Interviewer: The target is 4a-hydroxytetrahydrobiopterin dehydratase from Chromatiaceae, and the site spans several strands with neighbouring helices and loops. The binder is a nanobody, numbered sequentially rather than by an antibody scheme.

Target sequence: MNQSDWRERNRPARLERRLNFADYDHTRDFLEDMAGVSERLGYYPDISFGRTHVSITIHAEDGAECVDPARRALAGEVDALLARSQGASS

Starting nanobody: EVQLVESGGGLVQPGGSLTLSCAASGFTFRIINMAWYRQAPGKKRELVAGISDDGITYYMDSVKGRFTISRDNAKNSVYLQMNSLRAEDTAVYYCAAAGPDDDFTWYWGQGTLVTVSS

Folding the sequences together gives this model.
Amino acid sequence: MNQSDWRERNRPARLERRLNFADYDHTRDFLEDMAGVSERLGYYPDISFGRTHVSITIHAEDGAECVDPARRALAGEVDALLARSQGASS
Amino acid sequence: EVQLVESGGGLVQPGGSLTLSCAASGFTFRIINMAWYRQAPGKKRELVAGISDDGITYYMDSVKGRFTISRDNAKNSVYLQMNSLRAEDTAVYYCAAAGPDDDFTWYWGQGTLVTVSS
């Protein structure tokens, strides 16, 4: 409902998503998993966060009109983490 | 005008330690996150560590256990304690600050060079 899919933005091209979590423990666990995904893929997006939220920006490469497939793969990995986390906490 | 000013960079031997500091000024809104990024020669800038205004931390895997981020909210300052430094940590380190919730805008400092060389 309030958790939206990735939002594609322009000028500059980027993907944005805000995530909300039940509590700090879920937020911390996601951030730790996110660091692992970023290290494996070789790309660390911009991340703003608090106790129960994480806001992620995946940037296109400089001058590009859209986010490249490799960086879109990061967005897919985040979706997979969320699916696993929600299943684990249900 | 918004400013982020880094200090503490320098030349250090492998296994050594450095403390980076960054002071933010000129912001008219609450800073939610402060962070350290780095850019090694020929590489893209990458997030090293982040910290929220209520003390939640985030670290890239390769620095976890070696680096500690902290902040002083009253001074709008962020610090990075770097221990057990390796040659691969050589980079220009940038301080960054993010605005309020749902704001995806980041503000950047000028950078401070850290060189790890024997």

How do they meet?

Designer: The binder's CDR1 and CDR2 loops gather around target F49, CDR3 lies against the strands, and framework residues reach target Y44 and D46. All structures and binding effects here are computed estimates that experiments would have to confirm. Each variant is compared with the parent sequence, meaning the best design so far.

Interviewer: In what direction would I51→Y + F104→I move binding?

Designer: Sharply downward, by prediction. Binder I51 only grazes target F49, while binder F104 rests on target E16, R17 and S55. The variant has no reliable pose. Losing the aromatic ring may matter, but either change could be responsible.

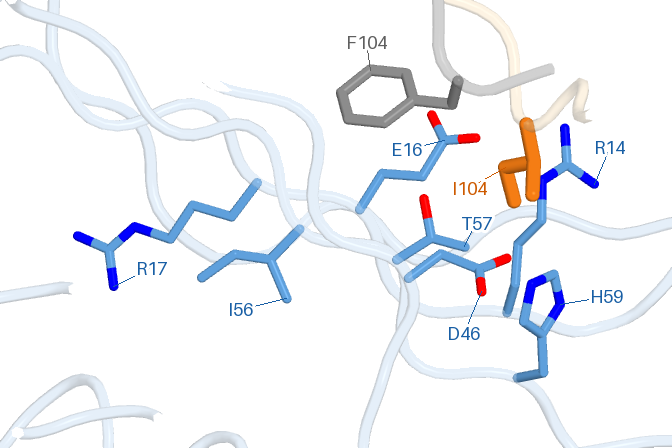
F104→I is overlaid on the parent pose near target E16, R17 and T57, with the old side chain gray, the new orange and target residues blue. Throughout, dashed lines are the polar contacts of just the one model drawn; only those that persist from model to model count as bonds in the text.

Interviewer: Where does I51→R + Y58→L land relative to the parent sequence?

Designer: Above it in predicted binding, so both changes carry forward. Binder position 51 still only brushes target F49. Binder L58 keeps the tyrosine's contacts with target L31 and F49 but gives up A35 and I47. Leucine plausibly suits this hydrophobic patch, though the contacts don't explain the gain or separate the changes.

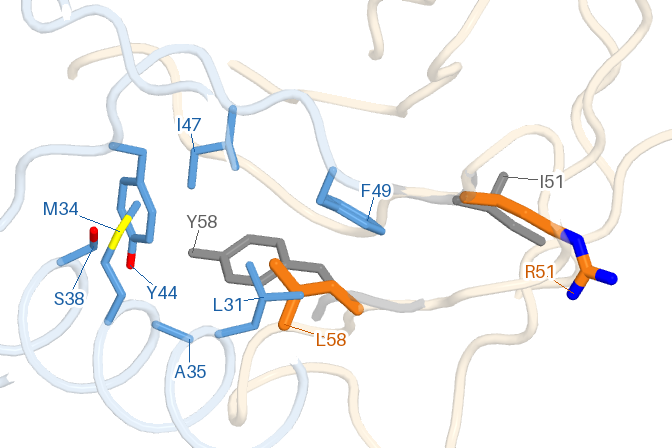
I51→R + Y58→L is shown with target L31, A35, I47 and F49.

Interviewer: Can N33→I + F104→H out-bind the parent sequence?

Designer: No, it is predicted to fall far short. Binder N33 sits against target S48 and F49 and hydrogen-bonds to the F49 backbone. Isoleucine cannot make that side-chain bond, and histidine makes binder position 104 more polar. Without a dependable pose, the cause stays open.

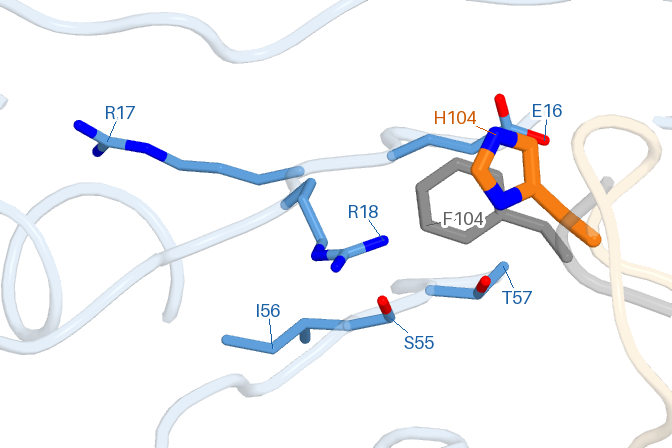
F104→H is overlaid on the parent pose near target E16, R17, R18 and S55.

Interviewer: If we make S52→K + A98→Y, do we lose affinity?

Designer: Yes, computed affinity falls steeply. Binder S52 lies against target F49, and binder A98, in CDR3, just reaches target S48. Both replacements are much larger, so crowding may be why no convincing complex emerges.

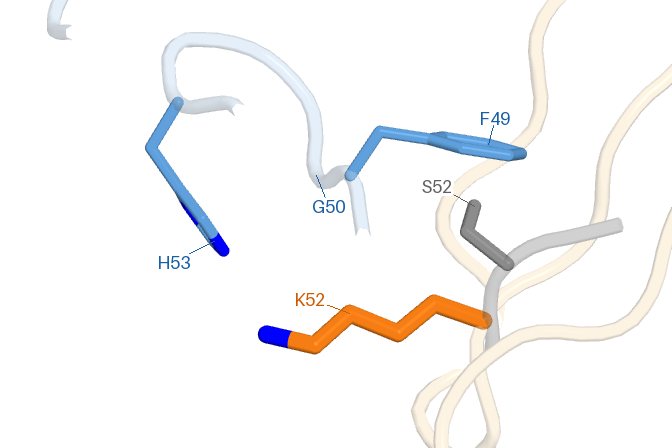
S52→K is shown with target F49, G50 and H53.

Interviewer: Is D54→A affinity-enhancing, affinity-reducing or neutral?

Designer: Strongly affinity-reducing, as modelled. In CDR2, binder D54 touches target R51 and hydrogen-bonds to its backbone. Alanine removes both the acceptor and a negative charge near that arginine. This change alone leaves the pose uncertain, suggesting that the aspartate anchors the loop.

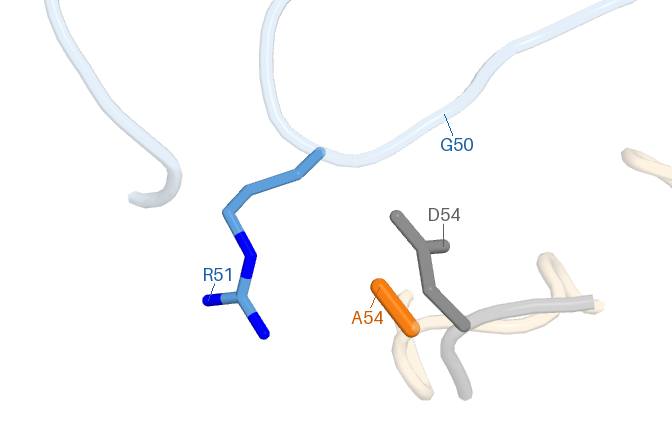
D54→A is shown with target G50 and R51.

Interviewer: Is I56→D + T105→R predicted to improve on the parent sequence?

Designer: No, it is a long step backward, with no trustworthy pose. Binder I56 nestles against target Y24, F49, G50 and R51, where aspartate would probably pay to shed water beside the aromatic rings. Binder T105 has no consistent target contact, but arginine there could still disturb CDR3.

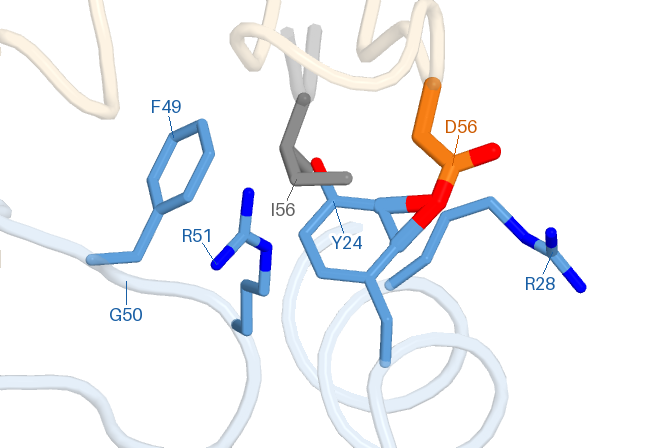
I56→D is shown with target Y24, F49, G50 and R51.

Interviewer: Which way would F104→L + W106→R move binding?

Designer: Far downward in the prediction. Binder F104 covers target E16, R17 and S55, and binder W106 covers target D46, I47 and S48. The variant cannot be placed reliably, perhaps because CDR3 loses both of the broad rings it lays on the strands.

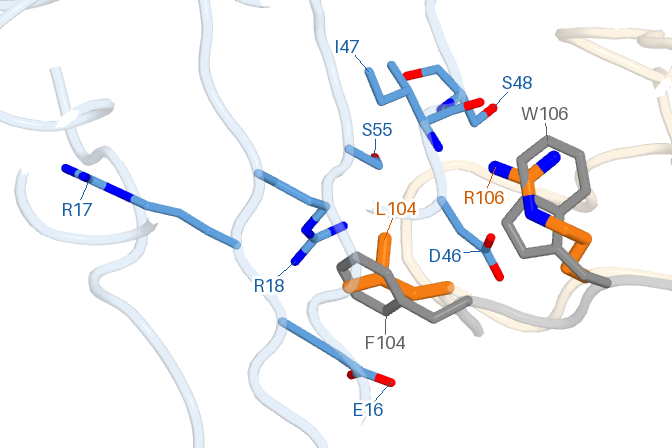
F104→L + W106→R is shown with target E16, R17, D46, I47 and S48.

Interviewer: Where does I56→V + D101→G land?

Designer: Above the parent sequence in computed binding, and both changes are kept. Binder V56 touches target Y24, F49, G50 and R51, just as isoleucine does. In CDR3, binder D101 has a salt bridge to target R18, plus packing and a hydrogen bond with target H53. Glycine trades these for a backbone hydrogen bond to target S55. Its flexibility may let the loop settle against the strand, though neither change can take sole credit.

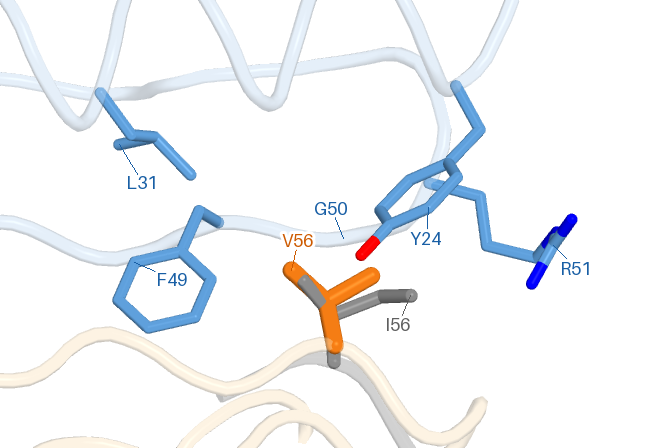
I56→V is shown with target Y24, F49, G50 and R51.

Interviewer: Can V56→I + F104→L bind more tightly than this parent sequence?

Designer: No, it is expected to bind far more weakly, and its pose is unresolved. Binder F104 now spans target E16, R17, R18, S55 and I56, which leucine may cover poorly. Since isoleucine at binder position 56 is compatible with earlier poses, the lost ring is the likelier cause, though that is an inference.

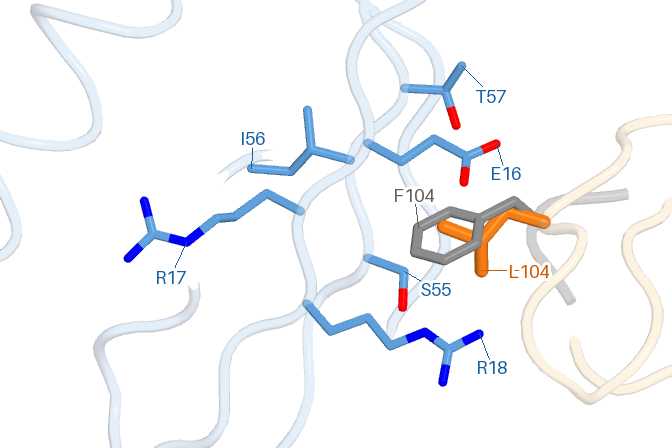
F104→L is shown with target E16, R17, R18, S55 and I56.

Interviewer: Does W106→R on its own cost affinity?

Designer: Yes, predicted affinity drops heavily. Binder W106 lies along target D46, I47 and S48. Arginine might seem a natural partner for that aspartate, yet it yields no credible pose. The strand appears to favor tryptophan's flat surface over a flexible, positively charged chain.

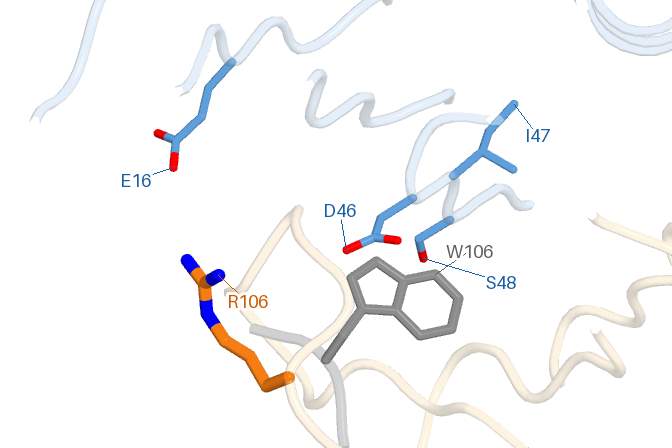
W106→R is overlaid on the parent pose near target D46, I47 and S48.

Interviewer: How would you classify I32→L + V56→G?

Designer: As strongly affinity-reducing, by computation. At binder position 56, valine's packing dwindles to glancing contact with target Y24, F49 and R51. Binder I32, in CDR1, skims target S48, F49 and H53, whereas leucine skims only F49. Glycine probably leaves the patch underfilled, although the leucine may contribute.

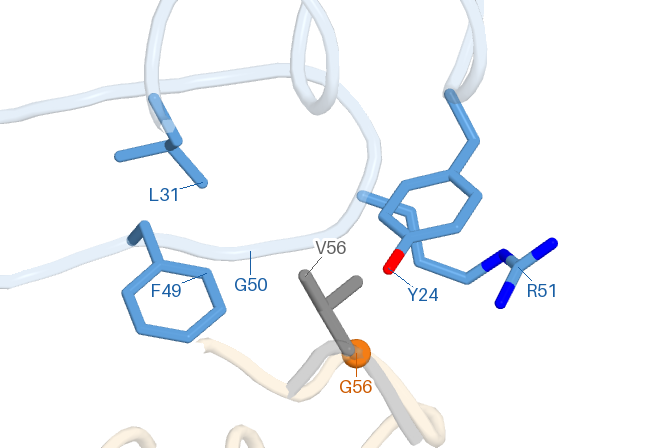
V56→G is shown with target Y24, F49, G50 and R51.

Interviewer: Is N33→W + L58→I a predicted improvement?

Designer: No, it is a large setback, without a settled pose. Tryptophan may be too bulky where binder N33 meets target S48 and F49. Isoleucine branches closer to the backbone than binder L58 does, which could also spoil the fit against target L31 and F49.

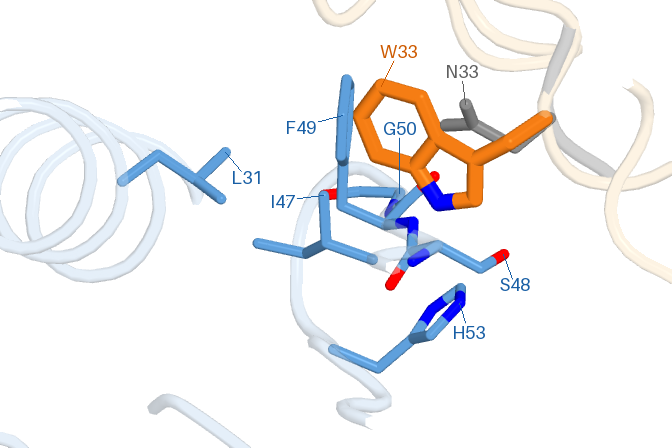
N33→W is overlaid on the parent pose near target I47, S48 and F49.

Interviewer: In what direction does N33→V take binding?

Designer: Upward, as predicted, and it joins the parent sequence. Binder V33 stays against target S48 and F49 while giving up the hydrogen bond to the F49 backbone, so that bond is dispensable here. A compact nonpolar side chain may be cheaper to bury. The earlier loss with isoleucine could reflect its extra carbon or the accompanying F104→H.

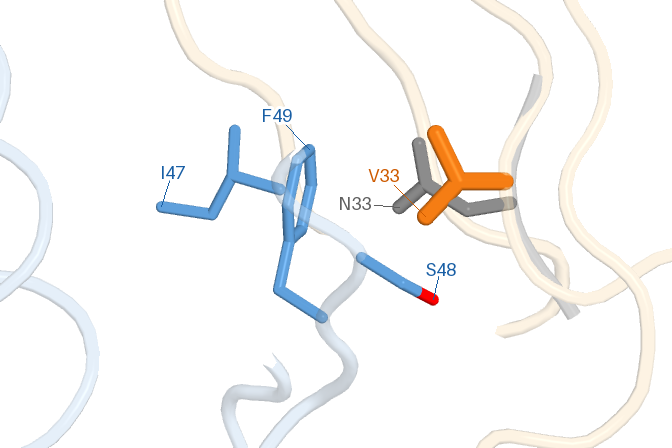
N33→V is shown with target I47, S48 and F49.

Interviewer: Where does L58→V + F104→W stand against the parent sequence?

Designer: Far below it in modelled binding, with no clear placement. Binder L58 reaches target L31, I47 and F49, and valine may be too short for that. Tryptophan keeps binder position 104 aromatic but may not fit between target E16 and S55. Either could account for the loss.

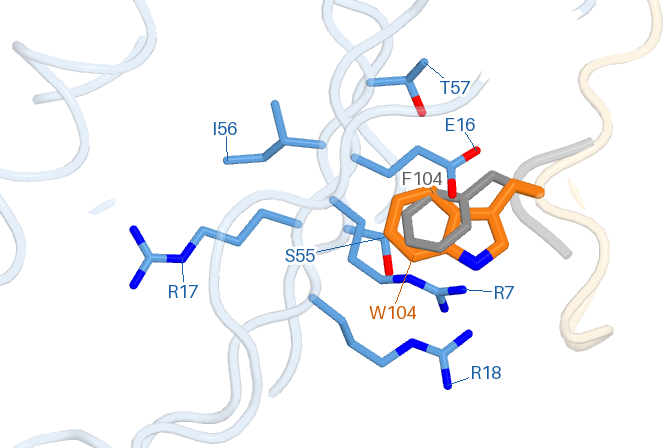
F104→W is shown with target E16, R17, R18 and S55.

Interviewer: Can V33→E + D54→S out-bind the parent sequence?

Designer: No, the prediction puts it far behind and offers no firm pose. Glutamate brings charge where binder V33 meets target S48 and F49. Serine lacks the charge of binder D54 and may not reach the backbone of target R51. That fits the alanine result, without isolating either change.

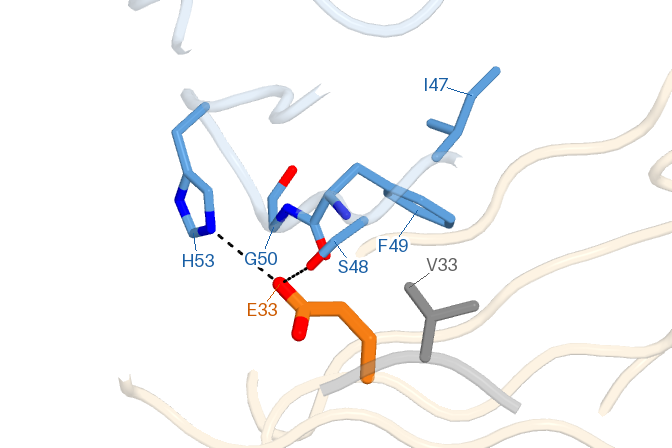
V33→E is shown with target S48, F49 and G50.

Interviewer: If we make I32→P + V56→I, is affinity lost?

Designer: Yes, computed affinity falls greatly. Binder I56 retains valine's partners, target Y24, F49, G50 and R51. Binder P32 still grazes target S48 and F49, losing only a faint touch on H53. These contacts don't explain the drop. Proline may strain CDR1, or isoleucine may suit this parent less well.

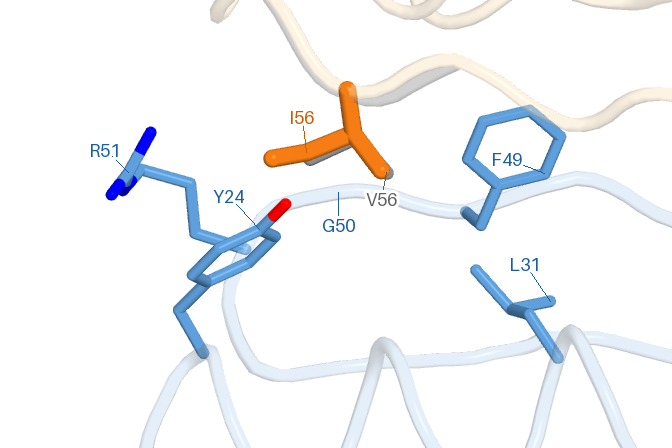
V56→I is shown with target Y24, F49, G50 and R51.

Interviewer: Which design comes out best overall?

Designer: The one carrying N33→V + I51→R + I56→V + Y58→L + D101→G. It is predicted to bind far better than the start, with a confidently modelled interface.

Final nanobody: EVQLVESGGGLVQPGGSLTLSCAASGFTFRIIVMAWYRQAPGKKRELVAGRSDDGVTLYMDSVKGRFTISRDNAKNSVYLQMNSLRAEDTAVYYCAAAGPGDDFTWYWGQGTLVTVSS

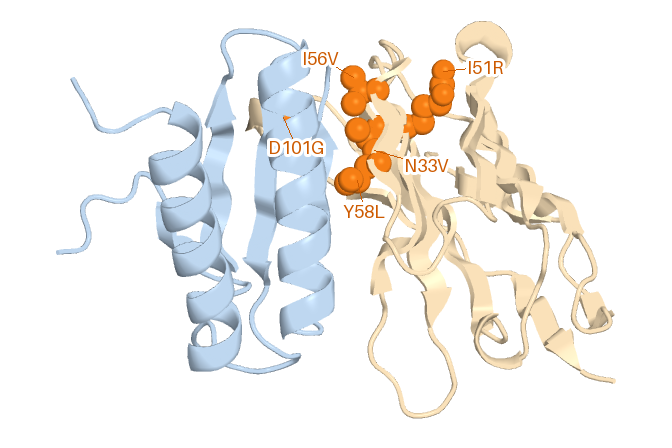
The final complex shows the target in pale blue and the binder in pale orange, with side chains that differ from the start as orange spheres.

Interviewer: What does this target want from a binder?

Designer: The predictions favor modestly sized hydrophobic side chains around target F49, namely binder V33, V56 and L58, with binder D54 bonding to the backbone of target R51. Along the strands they favor the rings of binder F104 and W106. Single changes support V33, D54 and W106. The others, like binder R51 and G101, rest on paired changes, though every variant replacing F104 fares much worse.

Polar contacts complete the modelled interface: binder D102 and K44 form salt bridges with target R18 and E61, respectively, and binder E46 hydrogen-bonds to target Y44. No variant tests these.

The predictions argue against charge or large bulk at binder position 33, aspartate or glycine at 56, and enlarging 52 and 98 together. They favor refining the nonpolar fit around target F49 while preserving the binder's aspartate at 54 and its aromatic pair at 104 and 106.